Sequence changes in a minibinder against an SMI1/KNR4 family protein

The target was an SMI1/KNR4 family protein from Xanthomonadaceae, possibly a single domain of it.

Target sequence: MSTSEAPQTSTPTLSAEEIGKRFLNLLKGLKSRDDLSLERVQEVTGVALKRVSYPKENLESYFHVQPLEGGWSYSLDFILESASLKRGVSLSFEHGKDGFSEMSAVCDLDFEHYDKALKEIGFVVSPVYGEIGQLQSWRYTKFAEGGIGGDIDLSIIPQNVVAGSPGRICVKSIGTLN

Starting binder sequence: QLYDDVRRTGIIDVGEVVTVPVGDNVTITLTLDDDGELTATLNDPDDDDVVDVSDFIALVHVDDNGKYRFHLYALRQR

Folding the sequences together gives this model.
Amino acid sequence: MSTSEAPQTSTPTLSAEEIGKRFLNLLKGLKSRDDLSLERVQEVTGVALKRVSYPKENLESYFHVQPLEGGWSYSLDFILESASLKRGVSLSFEHGKDGFSEMSAVCDLDFEHYDKALKEIGFVVSPVYGEIGQLQSWRYTKFAEGGIGGDIDLSIIPQNVVAGSPGRICVKSIGTLN
Amino acid sequence: QLYDDVRRTGIIDVGEVVTVPVGDNVTITLTLDDDGELTATLNDPDDDDVVDVSDFIALVHVDDNGKYRFHLYALRQR
């Protein structure tokens, strides 16, 4: 009498902390860029992604957006390999009205946590500065052994928990570079 | 500095103008029209770099909450 369906009816409402941990676990499992796939993203995070087609660009992507507290949301995104873009994955936090809103609601895992985790799984970090020496982002590279399957290049965009004030640094976004 | 590490995302409303830094004194301005079409324009007032708007791809989609989300990627570098 019962039907045996994969239980996808309850994509969990994940906190910023939980999706961040799962995203890092996803990255931990990658030895090269080629290891990244839609299936792996969904399996490791437990988040079902919705398909989007861009016919003019001949591109496809997959996403999930989750509302969080304080007007924040996260977006988990996967872009399919194409002539224009390498396969890619990203996690970002957006506020509907003000991207510089105070970030404590999405900062349980802060920049130091992400930085440490990435280094522990083999990424080498370098800063990206603008023309007048201002920090814009952090670049992380994990080199594929023997060059097989491609290196993994990531960007973290940091943001102070209170814009314009020293203190804890949060992660606004983390994702693969093309 | 290299611009091959540009990756930006955000929320954009119809009629909104969003400016995204993509390098030293270089920005991309995104606008979303009533038909849901995203337009990208490069602003490089110093004209001293090798960056052109065709070095980027800008995508937009609507999410399940009716919000438009943009993604800006740097294309393959030379």

All structures and binding effects described here, however plausible, were computed rather than measured.

1. With the Q1K mutation, binding was expected to stay level with that of the parent, meaning the best design so far (here the starting binder). Neither glutamine nor lysine at the binder's N-terminus made steady contact with the target, so the added charge had no evident partner. The mutation was not kept.

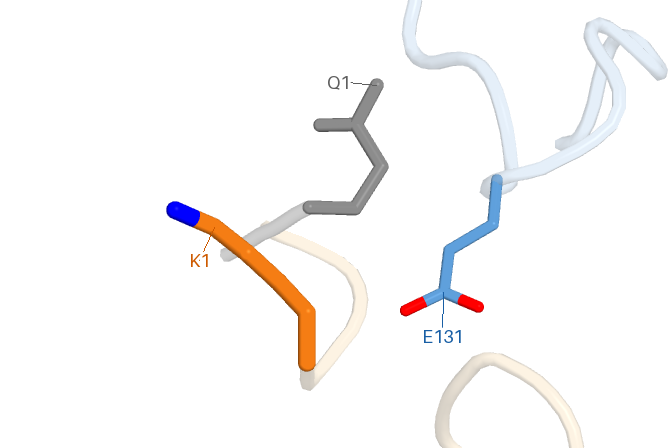
Q1K near target E131, with the old binder laid onto the new pose, the old side chain in gray, the new one in orange and target residues in blue. Here and below, any dashes link polar atoms that lie close in one sampled model; the text follows the consensus of the predictions, so the two can differ.

2. Bearing D5I, the binder was predicted to bind with about the same strength. In the N-terminal loop, binder D5 had rested against target V128, whereas isoleucine only grazed target L177 in a shifted pose. Binder Y3, D4 and V6 gained contacts with target Q136, L177 and S155, respectively, while binder R7, R8 and T9 lost theirs with target G175, I157 and S92. Gains and losses may have cancelled, and the parent was retained.

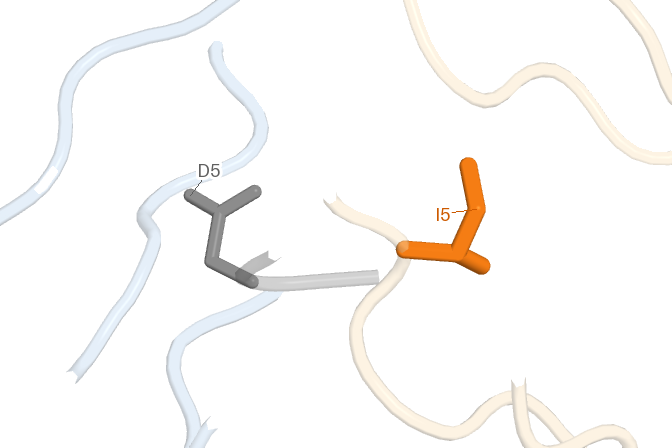
D5I, with the old binder laid onto the new pose and no target residue close enough to be drawn.

3. For D5Y, modelled binding held steady against the parent. The tyrosine gave up the contact with target V128 and only brushed target Q136, S137, S155 and L177. Binder D4 came against target R139, and the salt bridge from binder E37 to target K56 disappeared. Like isoleucine, the aromatic ring apparently found no snug site that would reward its hydrophobic surface, and D5 stayed.

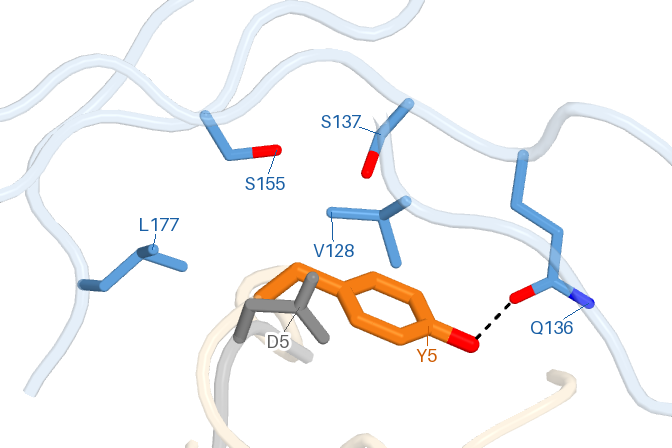
D5Y with target V128, Q136, S137, S155 and L177.

4. The predicted affinity of the T9H variant remained close to the parent's. In the binder's first strand, T9 had donated or accepted hydrogen bonds with target S92 and E94. Histidine kept the bond to E94, lay against S92 and formed a new bond to target S173. One polar side chain thus seemed able to replace another on this polar surface, and the mutation was not adopted.

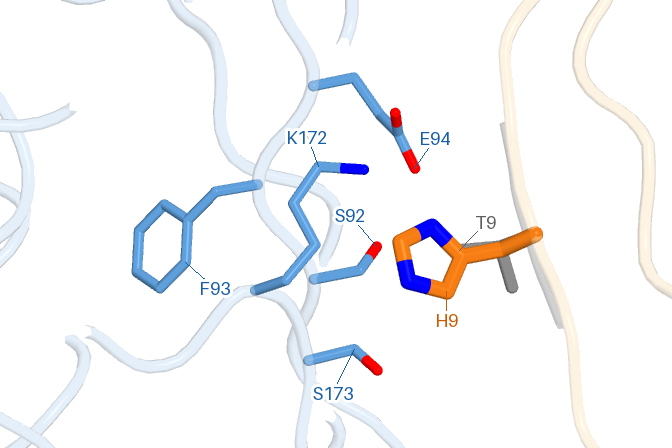
T9H with target S92, E94 and S173.

5. Once E37D was introduced, binding was expected to be essentially unchanged. Binder E37, in the fourth strand, had formed a salt bridge with target K56, which the shorter aspartate scarcely reached. Binder T9 also lost its hydrogen bond to target S92. The salt bridge probably contributed little, as is common for ion pairs exposed to water. The parent was kept.

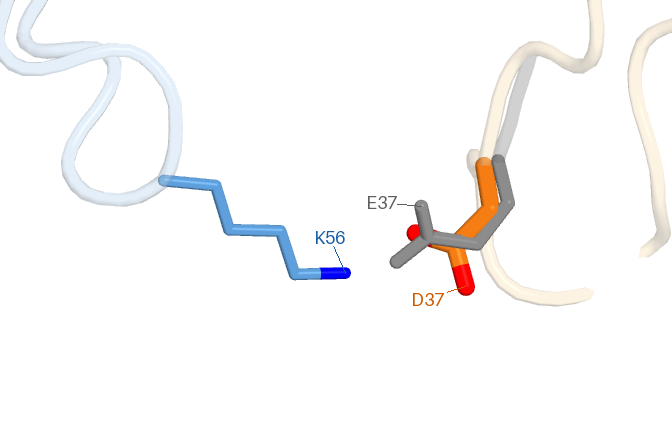
E37D with target K56.

6. Carrying L75K, the binder was predicted to bind more strongly. In the C-terminal loop, binder L75 had leaned on target S84, while lysine only skimmed target S84 and L85. The larger change involved neighboring binder R76, which lost an unfavorable approach to target K86 and gained a salt bridge to target E81 and a hydrogen bond to the backbone of target S82. Binder R7 also gained a hydrogen bond to target S155, although binder T9 lost one to target S92. The benefit was therefore probably indirect, with lysine letting R76 settle against the target loop. This variant became the parent.

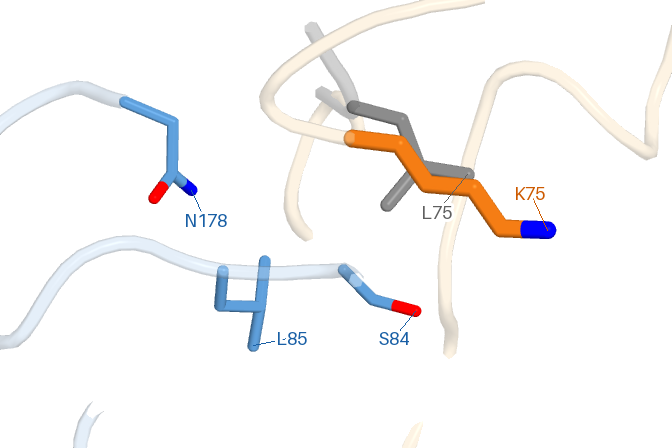
L75K with target S84, L85 and N178.

7. For I57R, modelled binding deteriorated relative to the new parent. Binder I57, in the fifth strand, had nestled against target E57, L59 and L85. Arginine retained only the L85 contact and formed no salt bridge with E57. Further away, binder R7 exchanged its hydrogen bonds to target S155 and S173 for one to target S90, and binder A74 lost its backbone bond to target N178. A branched hydrophobic side chain appeared to suit this leucine-rich patch better than a long charged one. The mutation was discarded.

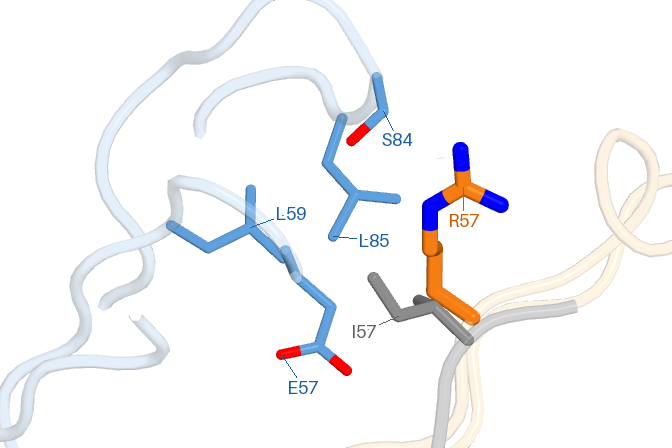
I57R with target E57, L59, S84 and L85.

8. The computed affinity of the R7D variant fell below the parent's. From the first strand, binder R7 had hydrogen-bonded to target S155 and S173 and lain across target G175. Aspartate made none of these contacts, and only grazed target I157, T176 and L177. It presumably lacked both the reach and the hydrogen-bond donors of arginine, and a new bond from binder D24 to the backbone of target E131 did not compensate. R7 was retained.

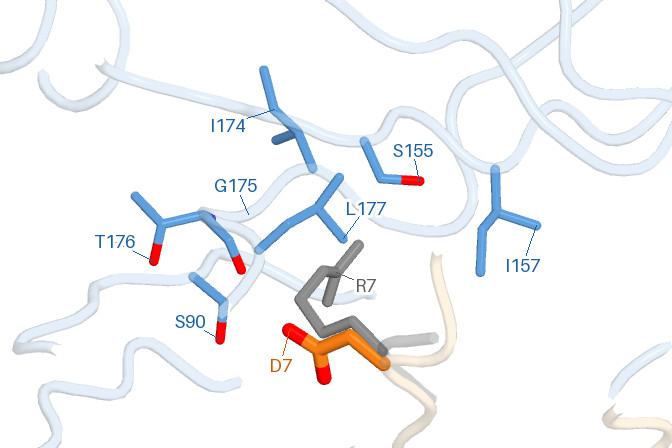
R7D with target S155, I157, G175, T176 and L177.

9. With L59R, binding was expected to decrease sharply. Binder L59, in the fifth strand, had fitted against target Y54, E57 and L59, and arginine kept only the contact with Y54. New hydrogen bonds from binder H61 to target Y54 and from binder D24 to the backbone of target E131 did not offset the loss. As at position 57, arginine failed to pair with target E57, so the likely cost was lost hydrophobic packing together with an unpartnered charge. The mutation was rejected.

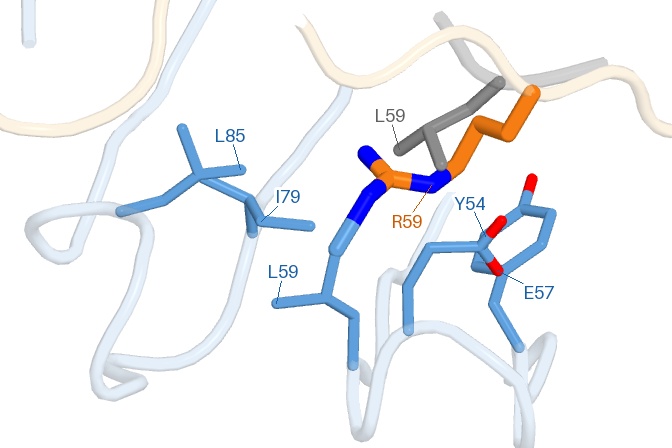
L59R with target Y54, E57, L59, I79 and L85.

10. Bearing H61E, the binder was predicted to bind less strongly. Further along the fifth strand, binder H61 had rested on target V52 and F63. Glutamate kept the F63 contact and hydrogen-bonded to target Y54, but left V52 and brought a negative charge close to target D77. Binder R7 and T9 also lost hydrogen bonds to target S155 and E94, respectively. Repulsion and poorer coverage of a nonpolar surface plausibly outweighed the new bond, and H61 stayed.

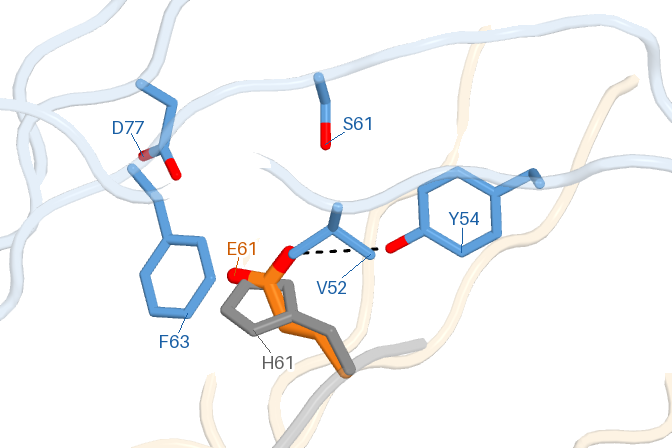
H61E with target V52, Y54, F63 and D77.

11. For Y3R, modelled binding improved over the parent. Neither tyrosine nor arginine at this N-terminal loop position touched the target consistently, so direct contacts did not explain the result. Nearby, binder D5 came against target R139, and binder R7 traded its hydrogen bonds to target S155 and S173 for bonds to target S90 and the backbone of target T176. The mutation may have helped by repositioning this segment. The variant became the parent, carrying both Y3R and L75K.

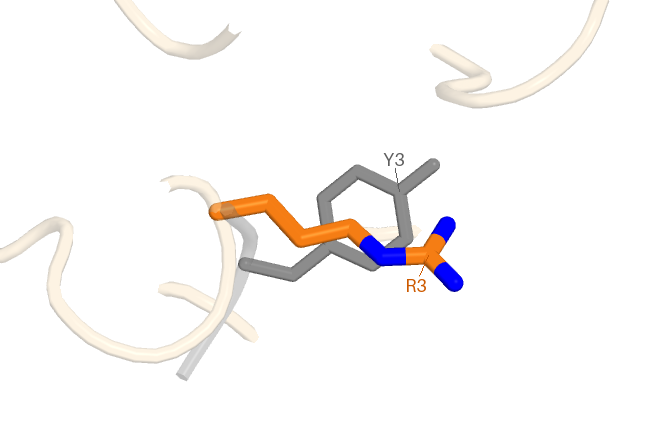
Y3R, with no target residue close enough to be drawn.

12. The predicted affinity of the D24E variant stayed about level with the parent's. Binder D24, in a loop, had sat against target E131 despite their like charges. Glutamate made only glancing contact with that residue while keeping the negative charge. Loosening this pairing brought no clear benefit, suggesting that it mattered little, and the mutation was not kept.

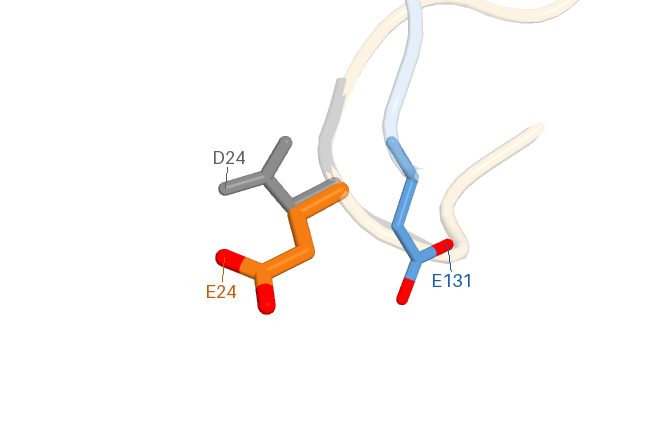
D24E with target E131.

13. When E37D was tried in the current parent, binding was again expected to remain much the same. Here binder E37 in the fourth strand already scarcely reached target K56, and aspartate had no steady target contact at all. This agreed with the earlier inference that the ion pair was dispensable. The parent was unchanged.

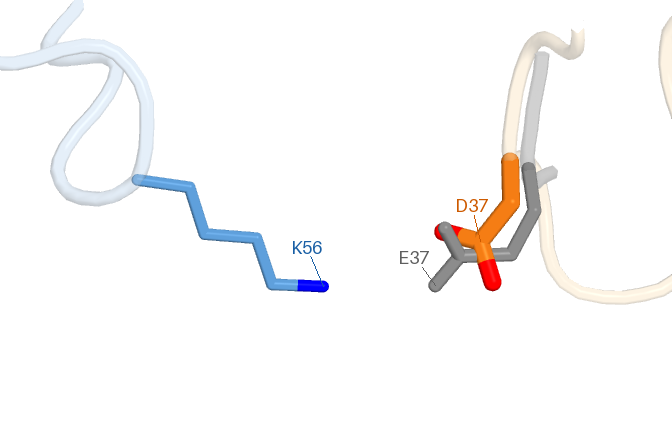
E37D in the later parent, with target K56.

14. Carrying R76Y, the binder was predicted to bind more weakly. From the C-terminal loop, binder R76 had stretched along target A83 to K86 and touched target N178, forming a salt bridge with target E81 and a hydrogen bond to the backbone of target S82. Tyrosine preserved only a main-chain hydrogen bond with S84 and contacts with K86 and N178. Binder D4 gained a salt bridge to target R139, but binder R7 and G10 lost hydrogen bonds to target T176 and E94, respectively. A rigid, neutral ring probably could not replace the flexible, charged side chain along this loop, and R76 was retained.

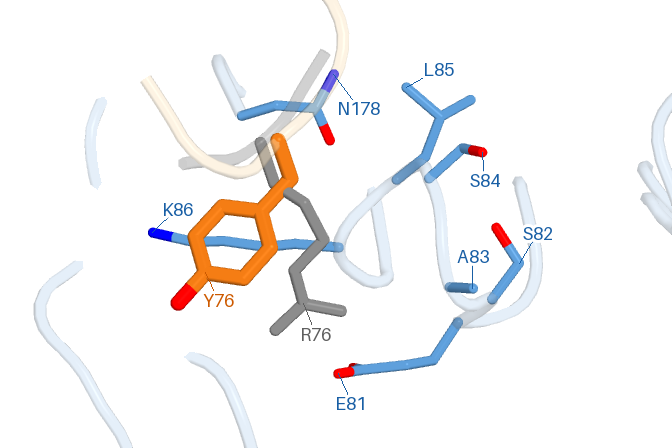
R76Y with target E81, S82, A83, S84, L85, K86 and N178.

15. For K75L, which restored the original loop residue, modelled binding declined relative to the parent. Binder K75 had only brushed target S84, L85 and N178. Leucine regained closer contact with S84, but binder R76 lost its contact with target A83. The contact changes were modest, although they fitted the inference that position 75 acted through its neighbor. Lysine was favored in both backgrounds and was kept.

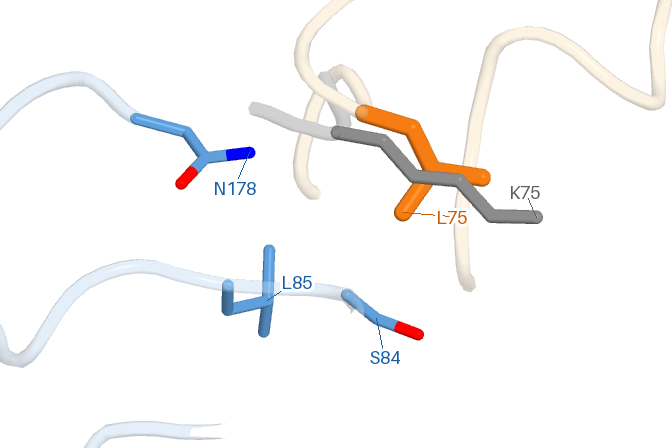
K75L with target S84, L85 and N178.

The best design overall was variant 11, which combined Y3R and L75K. It was predicted to bind far better than the starting binder, with a confidently modelled interface.

Final binder sequence: QLRDDVRRTGIIDVGEVVTVPVGDNVTITLTLDDDGELTATLNDPDDDDVVDVSDFIALVHVDDNGKYRFHLYAKRQR

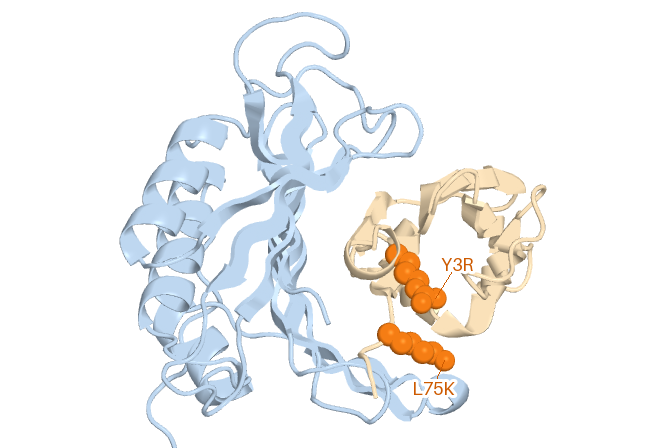
The whole final complex, with the target in pale blue, the binder in pale orange and the side chains changed by Y3R and L75K as orange spheres.

Taken together, the predictions favored hydrophobic side chains at binder positions 57 and, above all, 59, against the patch formed by target Y54, L59 and L85. Beside them, they favored histidine at binder position 61, covering target V52 and F63. They also favored long, hydrogen-bonding arginines at binder position 7, near target S90, G175 and T176, and at position 76, along the target loop from E81 to K86. Binder K75 and R3 were preferred despite little or no direct contact, probably for their effects on nearby residues, while the substitutions tried at binder positions 1, 5, 9, 24 and 37 made little predicted difference. The predictions argued against placing arginine on the hydrophobic patch, bringing an acid near target D77, and replacing binder R7 with a short acid or binder R76 with an aromatic ring.